Client: The target is the reverse transcriptase zinc-binding domain-containing protein from Eleusine coracana subsp. coracana.

Target sequence: MADRLARRGMPHPESCVLCDQQDESIQHILIGCVFAKQVWFNLLHKVGLSSLAPQADDNSFEDWWVKTDRLALSIFKKGVNSLIILGAWMIWKQRNDVVFNGASPNVQRTLSLIVDEVHLWSLAGAQELARLPVAEVAGGVAEP

Starting antibody Fv: VH: EVQLQESGTELVKPGASVKISCKASGYTLTSGAVHWVKQRPEQGLEWIGYIKPNNGEAKYNEKFKVKATLTADQSSSTAYMQLNSLTSEDSAVYFCKRRGEDDPLKEYWGQGTTLTVSS VL: DIELTQSPSSLSASLGGKVTITCKASQDIHGWVGWYQHKPGKGPRLLIHYTSILQPGIPSRFRGSGSGRDYSFSISNLEGGDIATYYCLQDVYPPTFGGGTKLEIK

Predicted starting complex, target first:
Amino acid sequence: MADRLARRGMPHPESCVLCDQQDESIQHILIGCVFAKQVWFNLLHKVGLSSLAPQADDNSFEDWWVKTDRLALSIFKKGVNSLIILGAWMIWKQRNDVVFNGASPNVQRTLSLIVDEVHLWSLAGAQELARLPVAEVAGGVAEP
Amino acid sequence: EVQLQESGTELVKPGASVKISCKASGYTLTSGAVHWVKQRPEQGLEWIGYIKPNNGEAKYNEKFKVKATLTADQSSSTAYMQLNSLTSEDSAVYFCKRRGEDDPLKEYWGQGTTLTVSS
Amino acid sequence: DIELTQSPSSLSASLGGKVTITCKASQDIHGWVGWYQHKPGKGPRLLIHYTSILQPGIPSRFRGSGSGRDYSFSISNLEGGDIATYYCLQDVYPPTFGGGTKLEIK
């Protein structure tokens, strides 16, 4: 256990492990990376808010978040902010899984983990998430 | 209604510099980027770079990093592109582009600036 | 840089017909492809972003699809106003355009 964790602890400071197209930074991982942008688009599309998704020239996570909060309808602002927190956490978790566990980047797995967490937060009483259209999809598991 | 007005057609000599403008009307101060695109009939479309007028952040296509300088004047809602050391390869139509304030999916394009470099 | 190979370079089709244009990237672009219409004397017009999402006001006879490196764009029920050059654009660093497809309607 400890030996495997130690071997997985080596950083990759020169290029992003999710997209391998630019130097790694917190801003790139969370917003500048094509992997991150794909996660954000698909997540916001699920709630009918794909127009808020980051564009190619969005390279500051904070600036994008401020813009998203400004443009979101007031009834949705808290839910969108919670989704952004969840998305950022899961993107960073995927980055760590690649770096420390040798995983491959996986947009669909990251999205599934976010959706699962939305379900858990909604069950725990996070009503802001329940007001988003995702709450209806999240509560109703589709039959085959 | 947002409109982008570019400077008019330019006829210039090799070795000179030119500064092309892109002024927005019906538009307030924004953090959004102004992009520049080069069009040549046989080579199609090329992305030059962008500038964000609110903070001066610019990003360039490496092919144009020496050729082009992007600036902006936030108070007049005008973006500029200066092209240096002009050659016949710089003869093209140059477009500016911005996205909408209230719908980032909407795009607004200038009419284009035709640059002819002729000795 | 990511190269986009756009095919064909020109098309001729009949009114009311359907055409398909393809765009192949030199590497995975994760759905970050847009399709532009360009007519002489005007700025390009974005029709589709992120593979398949229509821009506001664009009729549903314009369609996009694809994944990975391989993307398609189609126009159904062709009209005279569709005479233009069409470009794919990939929006991964740095953005690059396909070579274009001239559409003529006979």

Consultant: All structures and outcomes here are computer predictions of binding, not measurements.

Client: Numbering sequentially along each chain, with HC and LC marking the antibody's heavy and light chains, what does HC Y50F+E57Q+K106L do?

Consultant: Predicted affinity increases, making this the incumbent. In CDR-H2, HC Phe50 still rests against target Asp57 but lacks the hydroxyl that hydrogen-bonded to target Asn59. HC Lys52 now bonds to that asparagine. HC position 57 only grazes it as either glutamate or glutamine, and HC position 106 makes no lasting contact before or after. This trial cannot apportion credit among the three substitutions.

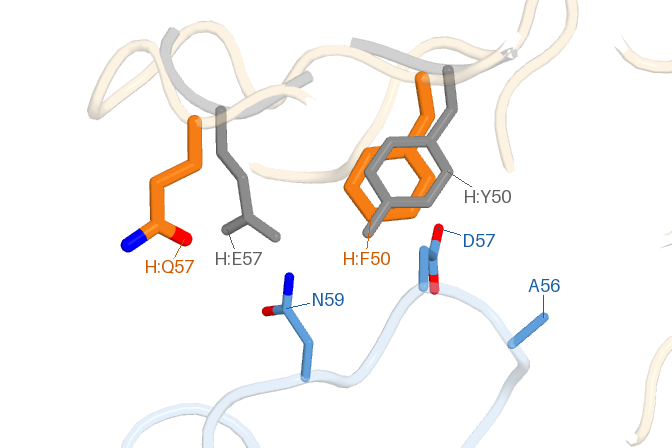
HC Y50F+E57Q near target Ala56, Asp57 and Asn59, with old side chains gray, new ones orange and target residues blue. The close-ups each come from a single predicted structure, whose polar contacts are dashed; the text follows the consensus of the predictions, so the two can differ.

Client: What if the hydroxyl comes back, with HC F50Y?

Consultant: That is predicted to weaken binding, so the incumbent stays. HC Tyr50 keeps the packing on target Asp57 and recovers the hydrogen bond to Asn59, so the contacts don't explain the decline. An extra hydrogen bond need not be a net gain.

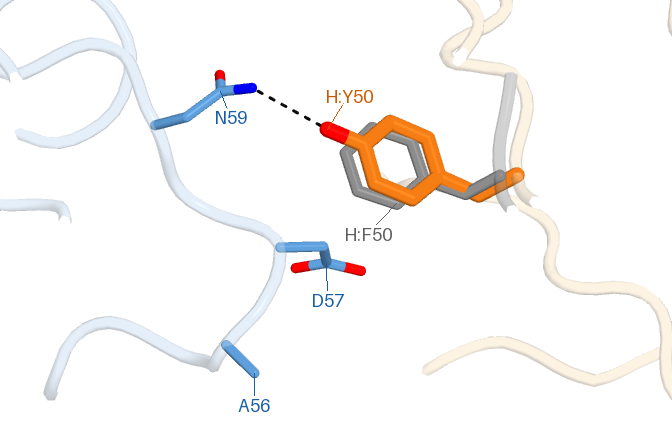
HC F50Y beside target Ala56, Asp57 and Asn59.

Client: How about HC H35N, in CDR-H1?

Consultant: Predicted affinity is essentially unchanged, and HC His35 stays. The histidine both hydrogen-bonds to target Asp57 and packs against it, while asparagine keeps only the bond. The polar contact may therefore matter more than the ring.

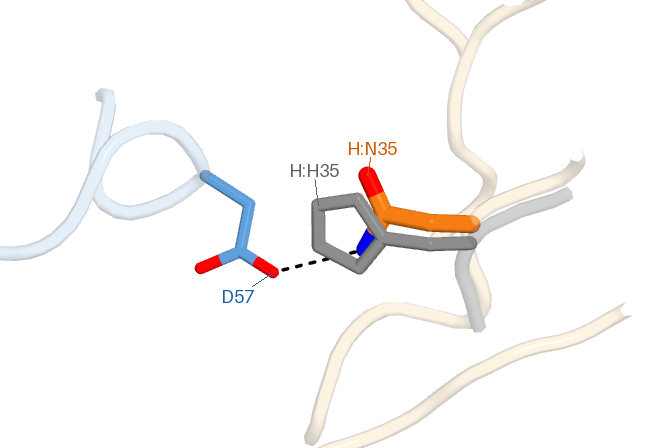
HC H35N with target Asp57.

Client: And HC R99I, in CDR-H3?

Consultant: The modelled interface deteriorates sharply, and the substitution is dropped. In the incumbent, HC Arg99 lies against target Gln55 and forms a salt bridge with Asp57, despite the like charge of target Lys67 nearby. With isoleucine, the antibody cannot be placed reliably. A short, branched hydrocarbon probably cannot replace arginine's reach and polar tip beside this loop.

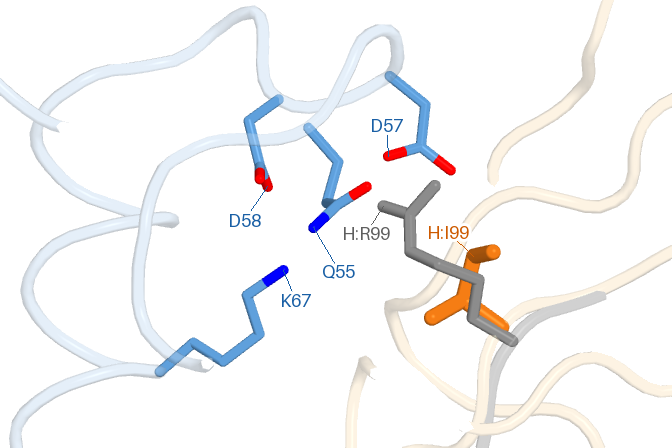
HC R99I laid onto the earlier design's pose, with target Gln55, Asp57, Asp58 and Lys67.

Client: What happens with HC F50Y + LC W32M?

Consultant: The pair is predicted to bind more tightly and becomes the incumbent. HC Tyr50 again bonds to target Asn59. In CDR-L1, LC Trp32 lay against target Lys37 and Phe41, whereas methionine touches Val34 and Lys37. Since HC F50Y alone was unfavorable, the gain seems to come from the methionine, alone or in combination. Its flexible chain may fit this helix more easily than a bulky indole.

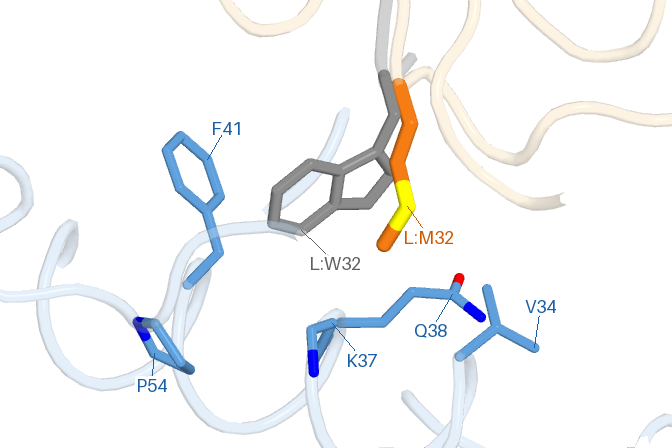
LC W32M among target Val34, Lys37, Gln38, Phe41 and Pro54.

Client: What about HC K52N+Q57N+D103G?

Consultant: Predicted affinity decreases steeply, so none is kept. HC Lys52 donated hydrogen bonds to target Asn59 and the backbone of Asp57, and the shorter asparagine makes neither. HC Asn57 loses a marginal touch on Asn59, while HC position 103 has no stable contact either way. The antibody shifts, gaining a bond from HC Lys59 to target Gln22 but losing HC Leu105's packing on target Ser51. Losing Lys52 is a plausible cause, though it is not isolated.

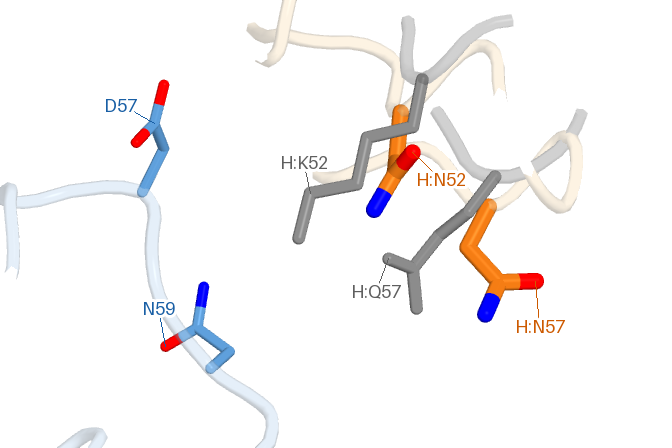
HC K52N+Q57N near target Asp57 and Asn59.

Client: Does LC D91E, in CDR-L3, change anything?

Consultant: It is predicted to bind more weakly, and LC Asp91 stays. Both acids sit against target Ala56, but with glutamate, LC Met32 loses its contact with target Lys37. As the charge is the same, the extra methylene may be disturbing the neighboring packing.

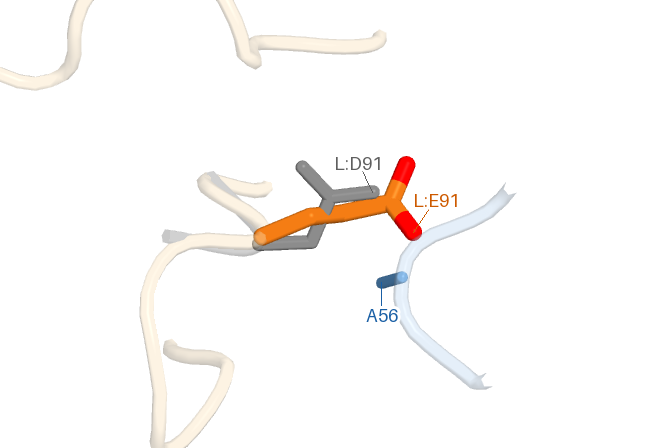
LC D91E next to target Ala56.

Client: How does HC Y50Q fare?

Consultant: It is predicted to weaken binding greatly, leaving the incumbent in place. HC Tyr50 packed on target Asp57 and bonded to Asn59, but glutamine only brushes them. A new contact between LC Met32 and target Ala56 does not compensate. Given that phenylalanine works here, the ring appears to matter more than the ability to hydrogen-bond.

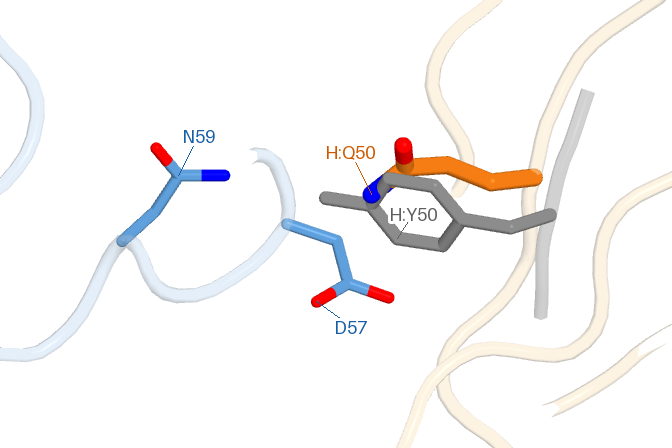
HC Y50Q with target Asp57 and Asn59.

Client: What does LC M32F do?

Consultant: The modelled interface improves, and this becomes the incumbent. Methionine touched target Val34 and Lys37, while phenylalanine covers Lys37, Gln38 and Phe41. The antibody shifts, and LC Tyr93 comes to rest on target Val34. A single nonpolar ring plausibly suits Phe41 and the hydrocarbon stems of Lys37 and Gln38, offering a flat face without tryptophan's bulk.

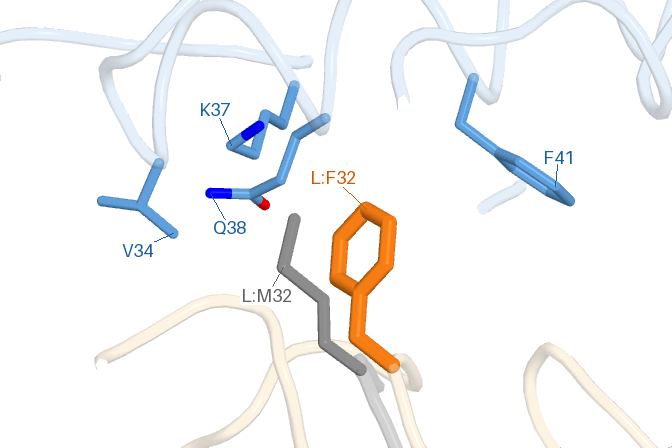
LC M32F against target Val34, Lys37, Gln38 and Phe41.

Client: And HC N54S, in CDR-H2?

Consultant: Predicted affinity holds about level, so the incumbent stands. Neither side chain makes a lasting contact with the target, which fits the lack of effect.

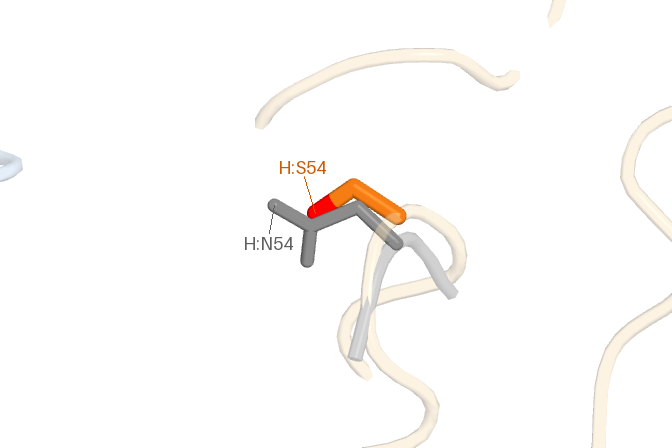
HC N54S, with no target residue close enough to be drawn.

Client: What comes of HC Y50R+R99H?

Consultant: The modelled interface deteriorates severely, and the pair is discarded. It removes HC Tyr50's contacts with target Asp57 and Asn59, along with HC Arg99's hydrogen bond and packing on target Gln55. No dependable binding arrangement emerges, so there are no new contacts to interpret. Both positions were sensitive to other single substitutions, and either could be responsible.

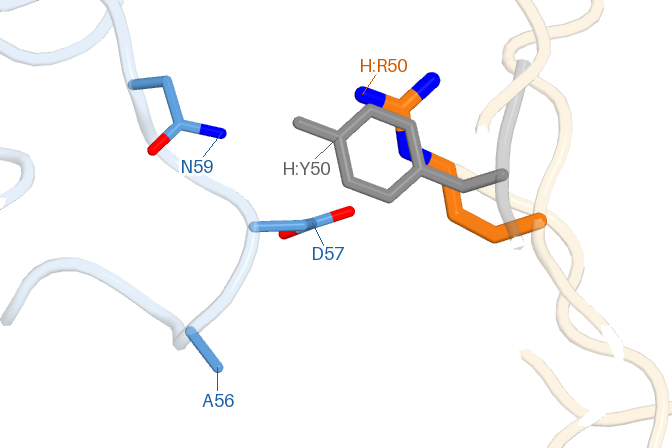
HC Y50R near target Ala56, Asp57 and Asn59.

Client: How about HC L105I + LC F32H?

Consultant: This variant is predicted to bind far more weakly and is not kept. HC Leu105 touched target Ser51, but isoleucine has no steady contact. LC His32 touches target Val34 and Lys37, giving up Gln38 and Phe41. LC Tyr93 also leaves target Gln21 and Val34, and HC Glu101 loses its backbone hydrogen bond to target Arg70. Isoleucine's branching near the backbone, histidine's polarity, or both could be spoiling the fit.

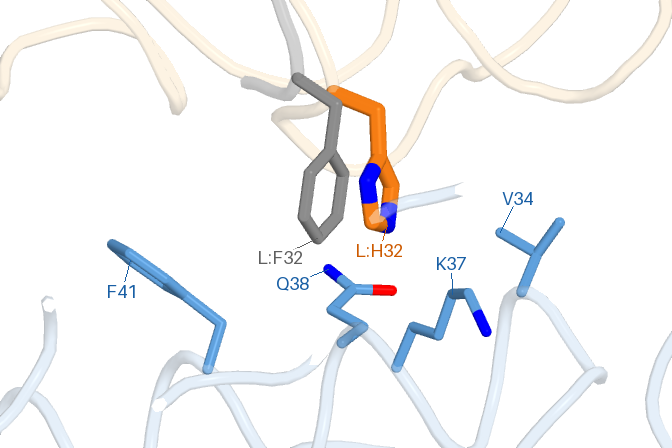
LC F32H with target Val34, Lys37, Gln38 and Phe41.

Client: What does HC A33G do in CDR-H1?

Consultant: Predicted affinity barely moves, and HC Ala33 stays. The alanine packs on target Asp57, whereas glycine hydrogen-bonds to it through the backbone, and HC His35 stops packing there. The new bond may roughly offset the lost packing.

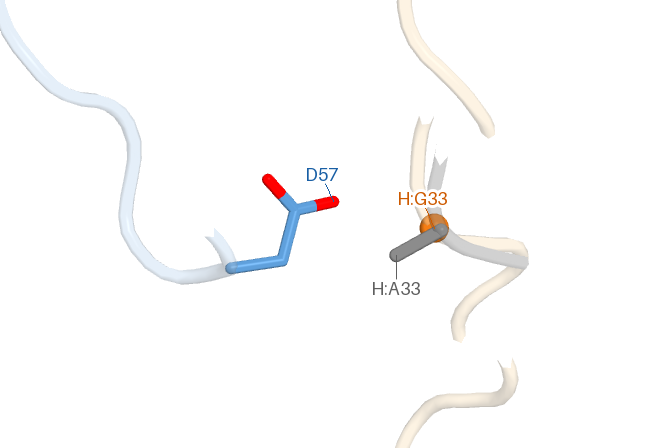
HC A33G beside target Asp57.

Client: And LC Y50W, in CDR-L2?

Consultant: The modelled interface is about as good as before, so LC Tyr50 remains. Tryptophan keeps the contact with target Phe41 and also reaches target Ser50 and Ala53. There seems to be room for a larger ring, but the added coverage brings no clear benefit.

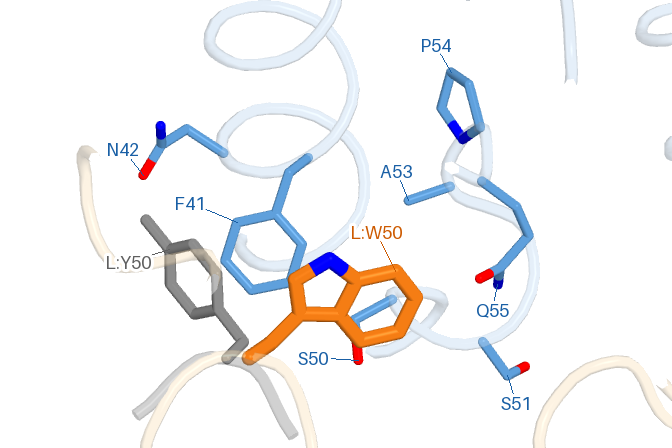
LC Y50W with target Phe41, Asn42, Ser50, Ser51, Ala53, Pro54 and Gln55.

Client: What about HC P104I + LC Y50T+Y93D?

Consultant: Predicted affinity decreases, and the incumbent holds. HC Ile104 keeps proline's contact with target Leu71 and adds Ser51 and Leu52. LC Thr50 still touches target Phe41, but LC Phe32 trades Phe41 for Val34. LC Asp93 only skims target Gln22, where tyrosine lay against Gln21 and Val34. Losing two aromatic rings may outweigh the isoleucine's wider packing, though the effects cannot be separated.

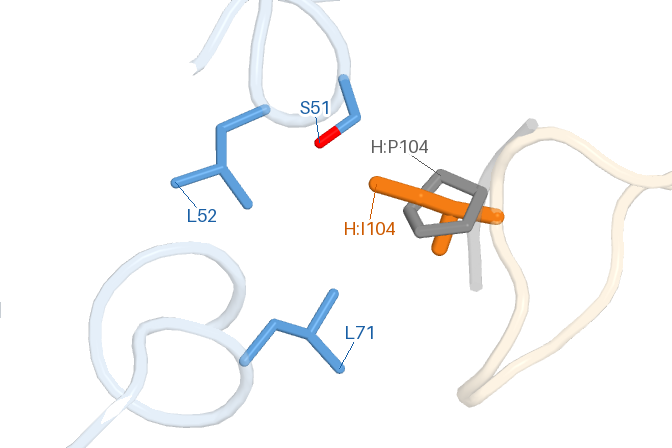
HC P104I near target Ser51, Leu52 and Leu71.

Client: What happens with HC Y50S+P104D?

Consultant: The combination is predicted to weaken binding substantially and is set aside. HC Ser50 hardly reaches target Asp57 and loses the bond to Asn59, while HC Asp104 gives up proline's contact with target Leu71. The antibody shifts, and HC Ala33 and His35 both lose Asp57. New contacts, from HC Lys59 to the target Asp57 backbone, LC His30 to target Gln38 and LC Phe32 to target Val34, do not make up for it. The missing ring and a charge introduced near a leucine could both contribute.

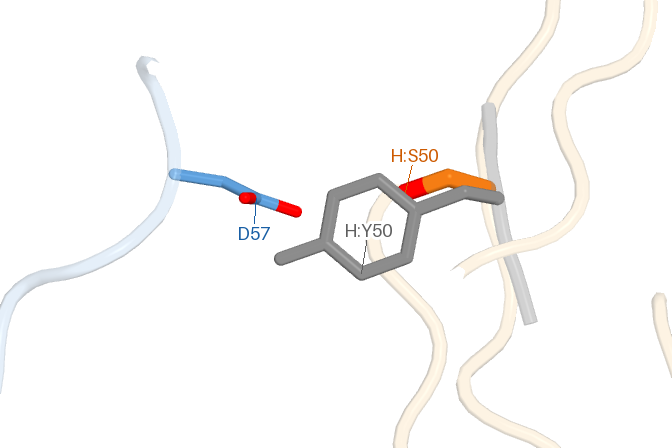
HC Y50S with target Asp57, the old binder laid onto the new pose.

Client: Which design is best overall?

Consultant: The incumbent established by LC M32F. It differs from the start by HC E57Q+K106L + LC W32F, with HC position 50 back to tyrosine. It is predicted to bind far more tightly than the start, and its interface is modelled with confidence.

Its sequence: VH: EVQLQESGTELVKPGASVKISCKASGYTLTSGAVHWVKQRPEQGLEWIGYIKPNNGQAKYNEKFKVKATLTADQSSSTAYMQLNSLTSEDSAVYFCKRRGEDDPLLEYWGQGTTLTVSS VL: DIELTQSPSSLSASLGGKVTITCKASQDIHGFVGWYQHKPGKGPRLLIHYTSILQPGIPSRFRGSGSGRDYSFSISNLEGGDIATYYCLQDVYPPTFGGGTKLEIK

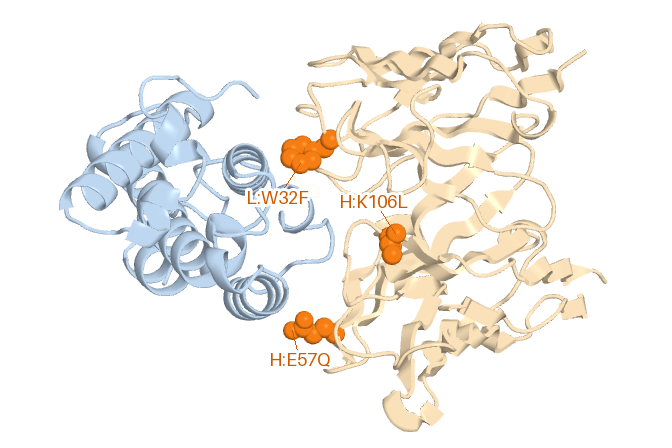
The whole final complex, with the target pale blue, the binder pale orange and side chains that differ from the start as orange spheres.

Client: So what does this target want from a binder?

Consultant: The predictions favor a close grip on the target loop from Gln55 to Asn59. That means an aromatic ring at HC position 50, arginine at HC position 99 and probably lysine at HC position 52. HC position 35 can bond to Asp57 as histidine or asparagine, and HC position 33 accepts alanine or glycine.

On the target helix from Val34 to Phe41, they favor phenylalanine at LC position 32, supported by LC His30, Val92 and Tyr93, with tyrosine or tryptophan at LC position 50. Nearby, HC Pro104 and Leu105 provide nonpolar contacts with target Leu71 and Ser51, and HC Asp102 forms a salt bridge with target Arg70, though none of these three was changed on its own.

The predictions argue against nonaromatic residues at HC position 50, replacing HC Arg99 and lengthening LC Asp91. They also caution against counting on extra contacts, since neither an added hydrogen bond nor a larger ring reliably raises predicted affinity.